Side-chain swaps in a minibinder against an alphaproteobacterial GAF domain-containing protein

Target, a GAF domain-containing protein from Alphaproteobacteria, possibly a single domain of it: MAAAGPGVKLFTALTIDQTAGLLRRSFSNMPDAYPAKGTKKIADTTITGHLLADAGPVLSDGREAVEANFYDHELIFSLGCESCLNVPITVAGEVIGSINLLHAAGHYTPERIEAAKALRLPAVAAFLIERQWGDALTV

Starting binder, 63 residues: SEILERTYGEAQSPLDDAEAELAALENAGNDDEGKKFLPKITIMFARYVLDKIRRKIERVRSQ

A model of the two together, with the target as the first chain:
């Protein structure tokens, strides 16, 4: 119908180490723009506060919301994305990471938000393995 | 590495389920990208999980 342009979603996964105060991007489907490497200090933004409080998925829908919540909003816009759904990943009451889905404004309907919650269990598995592997490296 | 191998097996089932769902939608001639949203994301993420586990297993085995 419309050109099959890049309805390509930007999908990233971040690990959050609250004790160390560090974030790490563990996966990116667009590694040229969002590489999966390095660590950075936890930035205290509205999105981070919501994720750490285990408030559930947070949707920033539209350019204004993305500008308010993301320092990298210019890069987000350059990829054709105008919305971001952040889904916290919690184990035993602690947020240990997030998965982040970006698309055009209006894309994340309530149905799609609910569907994204189904990804939480696979994310738990991935992030726990990353933590255990790090522990094995310290031995 | 036993826990890595077990976790690899447990992550395979969601990938298989999502691939089957997407194939069923495509066999029915469904072009609704909204219905394909969840299986496509699940496939992408499960492949990420499986690839990361596999690489770690190989690194452990080659040491």

The site is largely hydrophobic. The target contributes F11, A13 and F27 from strands, a helical stretch that includes A115, L119, P122, A126, I129 and W133, and loop residues such as N29, H107 and Y108. The starting binder meets this surface mainly with helix 2, while helix 1 contributes through L4.

Every structure here is predicted and every effect is inferred from a computed rating of the interface, so nothing has been measured. Each mutant is compared with the baseline, meaning the best design so far, and all swaps are in the binder.

The first mutant, F37P, is expected to reduce affinity. In the starting design, F37 on helix 2 rests against target K9, H107 and Y108, whereas the proline version cannot be placed on the target with confidence. Proline removes the aromatic ring and also a backbone NH that a helix can use for hydrogen bonding, and either loss could be responsible.

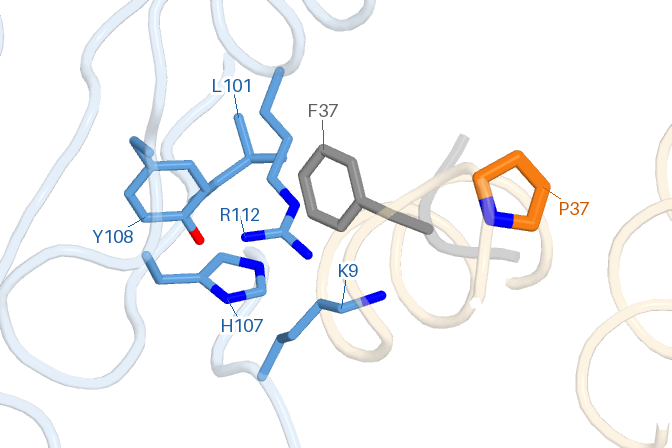
F37P laid onto the baseline's pose near target K9, H107 and Y108, with the old side chain gray, the new one orange and target residues blue. Dashes in these pictures mark polar contacts in a single prediction; some don't hold up in repeat predictions, and the text doesn't count them.

Combining G34S, L38V and I41F on helix 2 also lowers predicted affinity. In the baseline, binder G34 grazes target R112, L38 lies against target A115, and I41 sits among target K9, F11 and L119. The mutant has no reliable binding geometry. Phenylalanine may be too bulky for the space isoleucine fills, and valine suits a helix less well than leucine, but the effects cannot be separated.

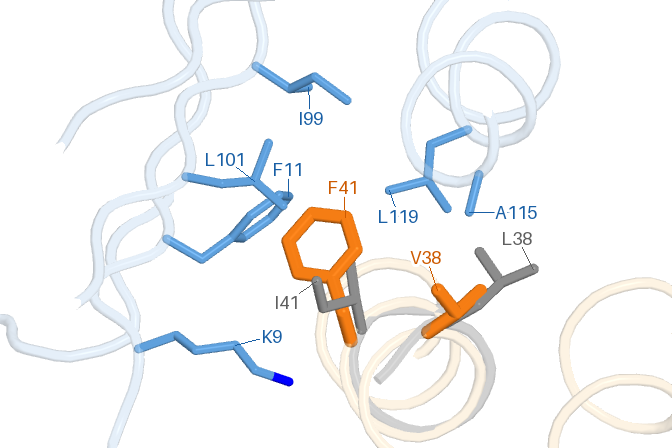
I41F and L38V superposed on the baseline's pose, with target K9, F11, A115 and L119.

L38E alone leaves expected affinity about where it was. The leucine's contact with target A115 gives way to a hydrogen bond between the glutamate and target H107. This position seems able to trade a small hydrophobic contact for a polar one at little cost, as often happens at the rim of an interface. The starting design remains the baseline.

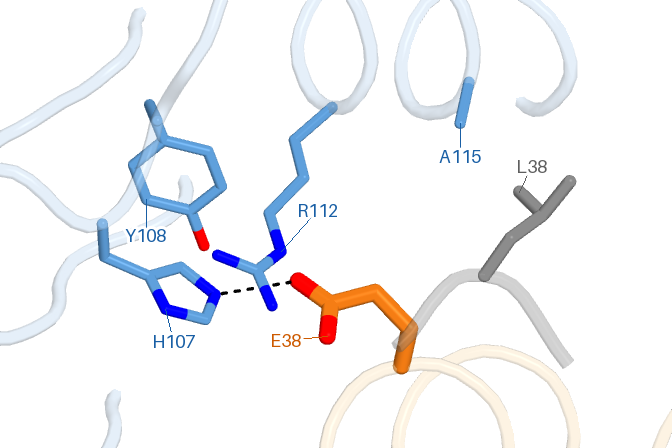
L38E with target H107, Y108, R112 and A115.

A mutant carrying L38V, F45Q and K56R is expected to reduce affinity. These helix 2 positions originally meet different parts of the target: L38 touches target A115, F45 nestles among target F11, A13, P122 and A123, and K56 lies along target W133. No dependable complex emerges after the swaps. Putting a polar amide into the phenylalanine's nonpolar pocket is a plausible cause, though the other swaps may contribute.

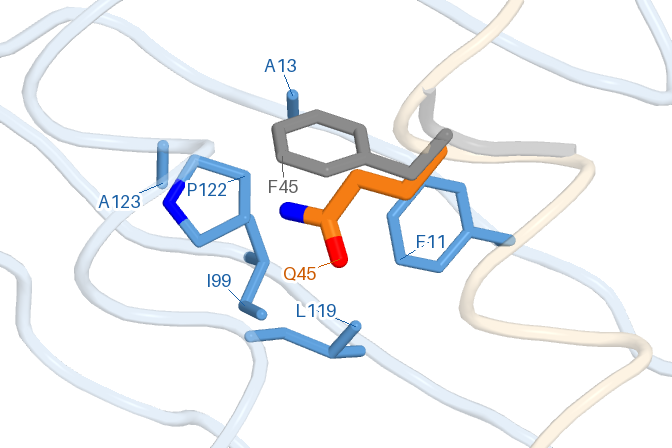
F45Q laid onto the baseline's pose among target F11, A13, P122 and A123.

With Y48M, predicted affinity falls. The tyrosine, on helix 2, leans against target F27, and with methionine in its place the binder's position becomes uncertain. Methionine is hydrophobic too, so nonpolar character alone appears insufficient here. The flat ring, its hydroxyl or both may matter.

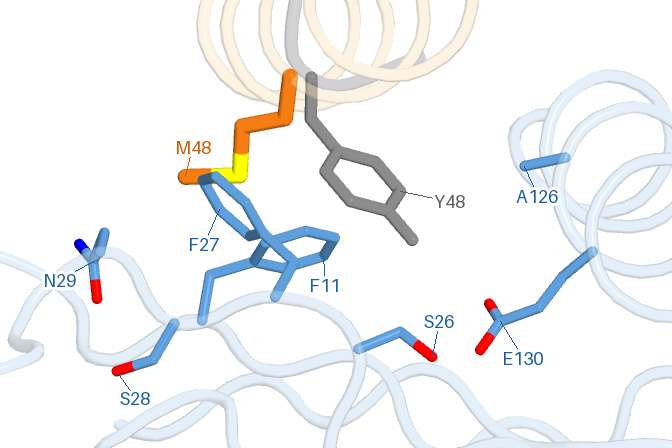
Y48M superposed on the baseline's pose, with target S26, F27, N29 and E130.

Together, A11I, T42M and R59Y are expected to enhance affinity greatly. On helix 1, binder A11 has no lasting contact with the target, while I11 reaches target L121 and P122. On helix 2, M42 keeps the threonine's contact with target L119 and adds target A118. Neither arginine nor tyrosine at binder position 59 engages the target steadily. The larger nonpolar side chains at 11 and 42 probably cover more of the target's helical surface, although no swap is tested alone. All three are carried into the new baseline.

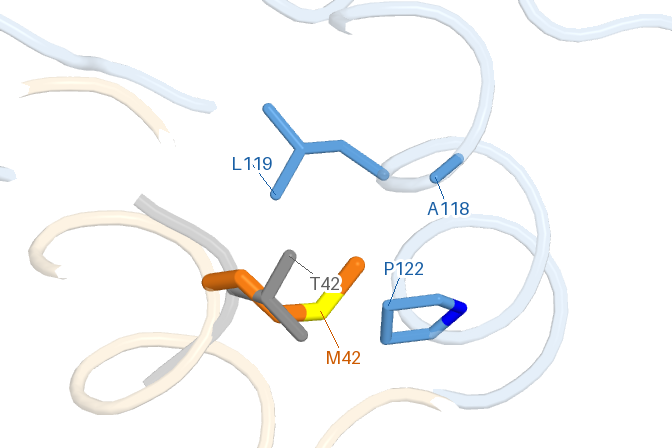
T42M with target A118, L119 and P122.

Against this baseline, F45G brings a large drop in expected affinity. The binder's phenylalanine spans target F11, A13 and F27 on the strands and P122 and A123 on the helical side, and without it the complex cannot be modelled confidently. Glycine would leave that pocket empty and loosen helix 2. This single swap shows that position 45 matters in its own right.

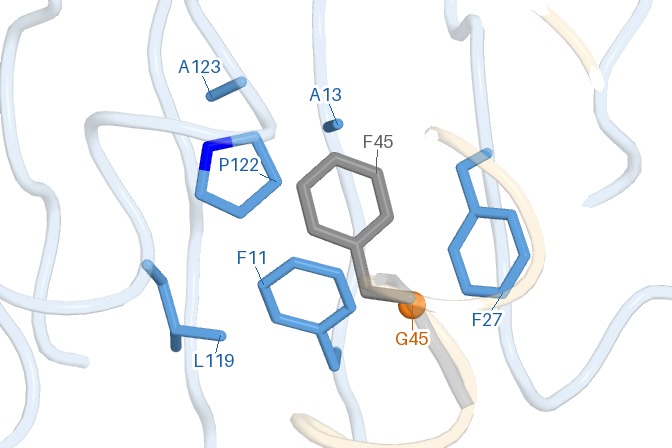
F45G laid onto the baseline's pose, with target F11, A13, F27, P122 and A123.

V49R, one turn farther along helix 2, is expected to reduce affinity sharply. Valine fits against target P122 and A126, while the arginine mutant finds no convincing placement. A compact nonpolar spot probably has neither room for a long side chain nor a way to compensate for burying its charge.

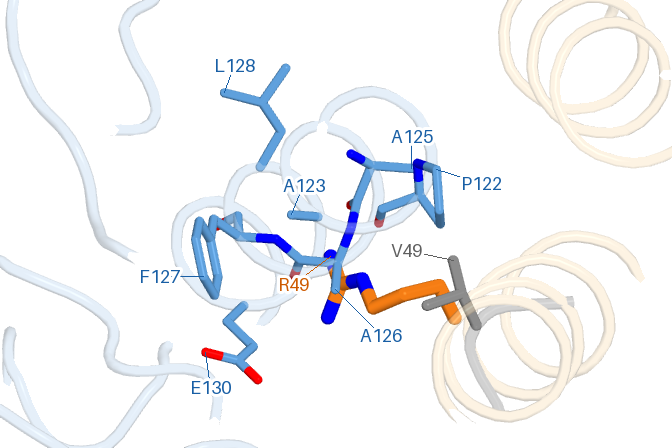
V49R superposed on the baseline's pose near target P122, A125, A126 and E130.

F37A is expected to enhance affinity. In the current baseline, binder F37 presses on target K9, L101 and H103, whereas alanine only brushes target G7, V8, H103 and H107. New contacts appear nearby: the backbone of binder G34 hydrogen bonds to target R112, and binder K40 and I41 both meet target V8. Removing the ring may let this part of helix 2 settle more closely against the target's loops, so a side chain that makes contacts can still be in the way. A37 joins the baseline.

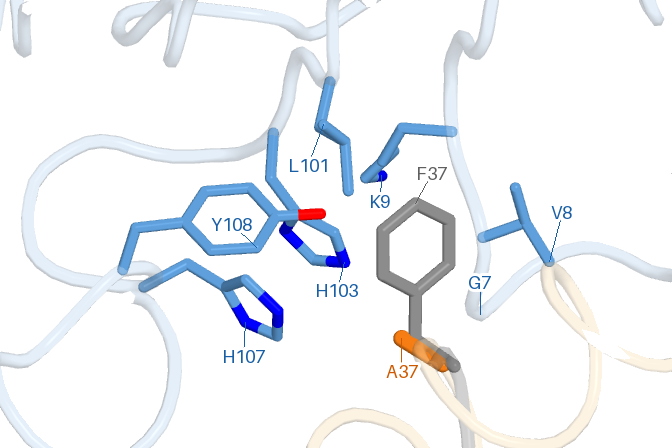
F37A with target G7, V8, K9, L101, H103 and H107.

Predicted affinity falls steeply when K40Y, F45R and Y48V are made together. Beforehand, binder K40 lies against target V8, F45 fills the pocket around target F11 and P122, and Y48 both touches target F27 and hydrogen bonds to the backbone of target S26. The mutant yields no trustworthy arrangement. The earlier single swaps make positions 45 and 48 likely contributors, while the share of K40Y is unknown.

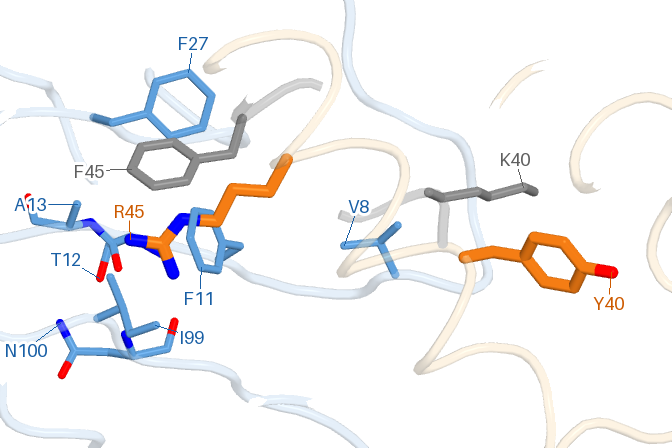
F45R and K40Y laid onto the baseline's pose, with target V8, F11, A13 and F27.

V49R, now made in the baseline that includes A37, again causes a large loss of expected affinity. The valine still sits against target P122 and A126, and arginine again leaves the binding mode unresolved. The change at binder position 37 apparently does nothing to accommodate a long, charged residue here.

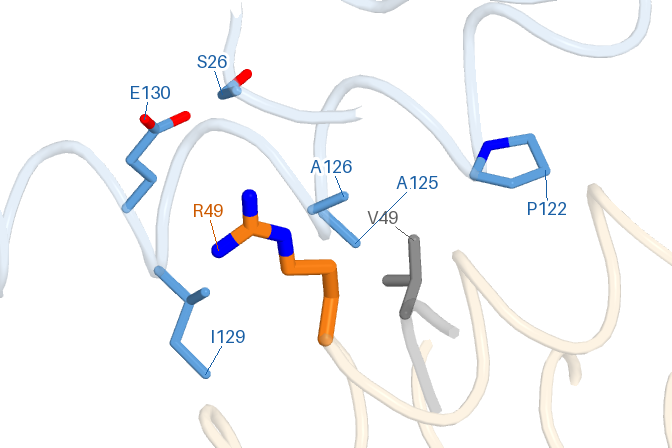
V49R with target S26, P122, A126, I129 and E130.

The single swap K40D is expected to reduce affinity substantially. The lysine on helix 2 contacts target V8, presumably through the hydrocarbon part of its side chain, and the aspartate mutant cannot be positioned reliably. Aspartate is much shorter, reverses the charge and is a poorer helix former. Any of these could matter, and the V8 contact alone may not explain so large an effect.

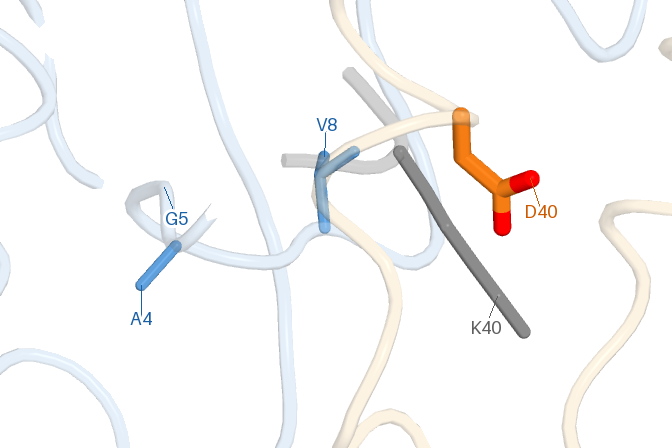
K40D with target A4, G5 and V8.

For A37P, the prediction is much weaker affinity. The alanine makes only glancing contact with target G7, V8, H103 and H107, yet proline leaves no well-defined complex. Proline has now fared worse than both a large and a small residue at this position, which points to its constraint on the helix 2 backbone more than to lost packing.

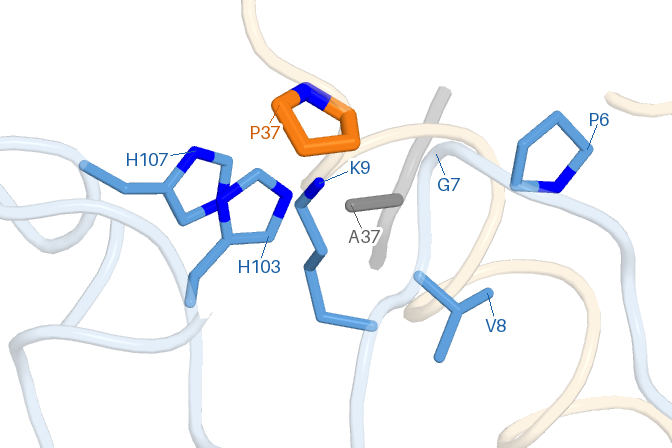
A37P superposed on the baseline's pose near target G7, V8, H103 and H107.

M44Q makes no appreciable difference to expected affinity. Methionine on helix 2 touches target A4, V8, F11, F27 and N29, of which glutamine retains only F27. Elsewhere, binder L4 picks up a contact with target W133. That gain may offset the losses, or the methionine's contacts may be worth little. The baseline keeps M44.

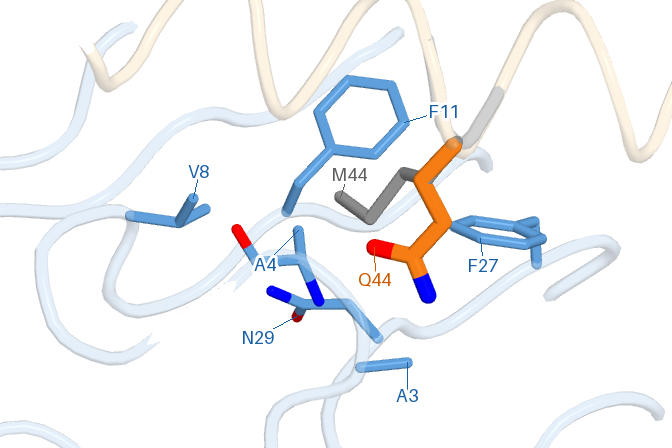
M44Q with target A4, V8, F11, F27 and N29.

The helix 2 swaps K35Q, I41E and Y48S are jointly expected to reduce affinity by a wide margin. In the baseline, binder K35 just skims target R112, I41 is surrounded by target V8, F11, L101 and L119, and Y48 engages target F27 and the S26 backbone. The mutant's placement is too uncertain to show new contacts. A carboxylate in the isoleucine's nonpolar surroundings and the loss of the tyrosine ring are both reasonable explanations, but neither is isolated.

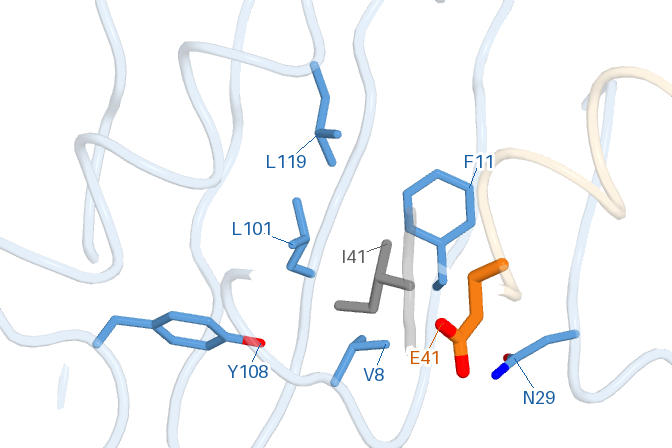
I41E with target V8, F11, L101 and L119.

On helix 1, P14Q is expected to enhance affinity. Proline scarcely reaches target L121, whereas glutamine forms a hydrogen bond to the backbone of target A118. Its amide can donate a hydrogen bond, which proline cannot, and removing proline may also make helix 1 more regular. Either could account for the gain, and Q14 is carried forward.

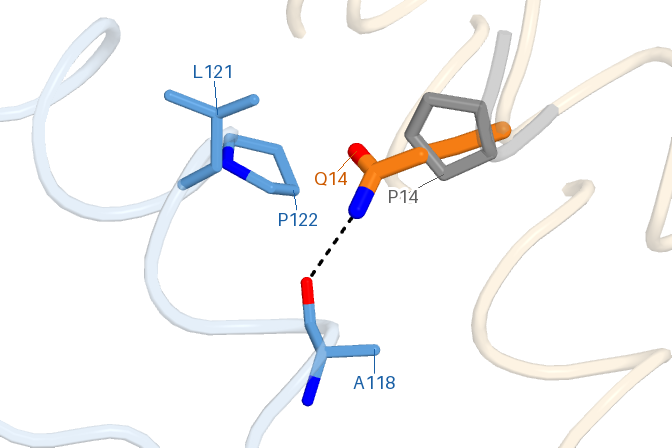
P14Q with target A118, L121 and P122.

Expected affinity is essentially unchanged by K52R. The lysine on helix 2 runs along target A126, I129 and E130 and forms a salt bridge with E130, while arginine makes only slight contact with target I129. The contacts do not explain why this costs so little, though salt bridges exposed to water often contribute only modestly. K52 stays in the baseline.

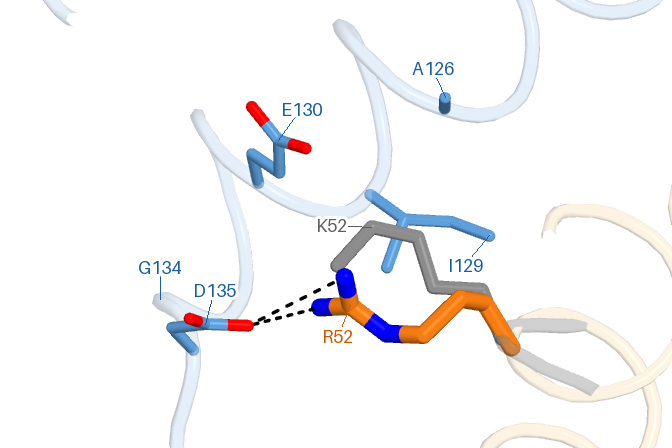
K52R with target A126, I129 and E130.

M44Q, repeated in the baseline that includes Q14, again leaves predicted affinity about level. Here methionine meets target V8, F27 and N29, and glutamine keeps just F27. No compensating contact appears this time, which supports the view that the methionine's wider reach adds little. The swap is not carried forward.

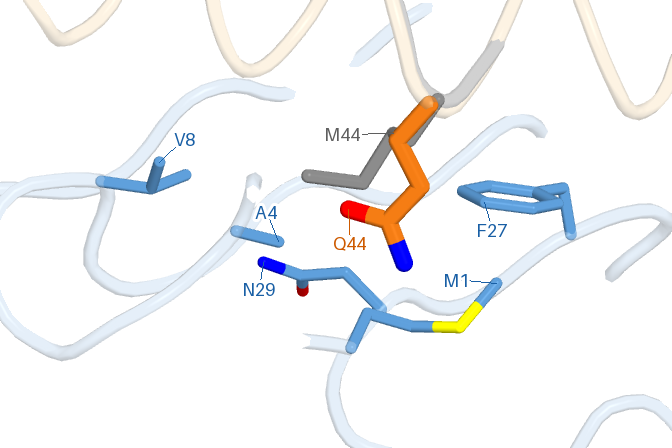
M44Q with target A4, V8, F27 and N29.

The best design in the series is the P14Q mutant, which differs from the start by A11I, P14Q, F37A, T42M and R59Y. Its interface is modelled with confidence, and its predicted affinity is far higher than that of the starting binder.

Final binder: SEILERTYGEIQSQLDDAEAELAALENAGNDDEGKKALPKIMIMFARYVLDKIRRKIEYVRSQ

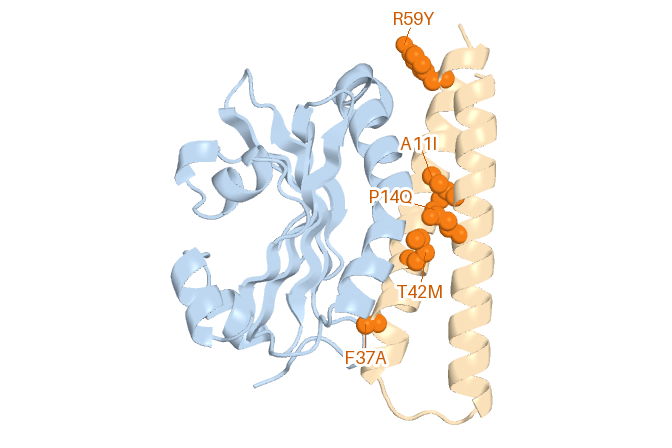
The whole final complex, with the target pale blue, the binder pale orange and the side chains that differ from the start as orange spheres.

The predictions favor a binder that lays a hydrophobic helical face across the target's strands and the adjoining helical surface. At its center, binder F45 fills the pocket formed by target F11, A13, F27, P122 and A123. Binder position 48 favors tyrosine over methionine, with the final model placing its ring against target F27 and showing hydrogen bonds to target E130 and the S26 backbone. Position 49 suits a compact nonpolar residue such as valine, facing target P122 and A126, and position 40 favors lysine over aspartate beside target V8. Binder I41, against target V8, F11 and L119, also appears to belong to this core, although it is only ever changed alongside other residues.

Around the core, the predictions favor a small residue, alanine, at binder position 37 and a glutamine at 14 that can reach the backbone of target A118. They also favor I11 and M42 against the target surface from A118 to P122, with the caveat that the evidence covers these only as a set with Y59. Binder positions 38, 44 and 52 look more permissive, accepting glutamate, glutamine and arginine respectively with little predicted change. The choices to avoid are proline at 37, aspartate at 40, arginine at 49, removal of the aromatic ring at 45 or 48 and, less certainly, a charged or bulkier residue at 41.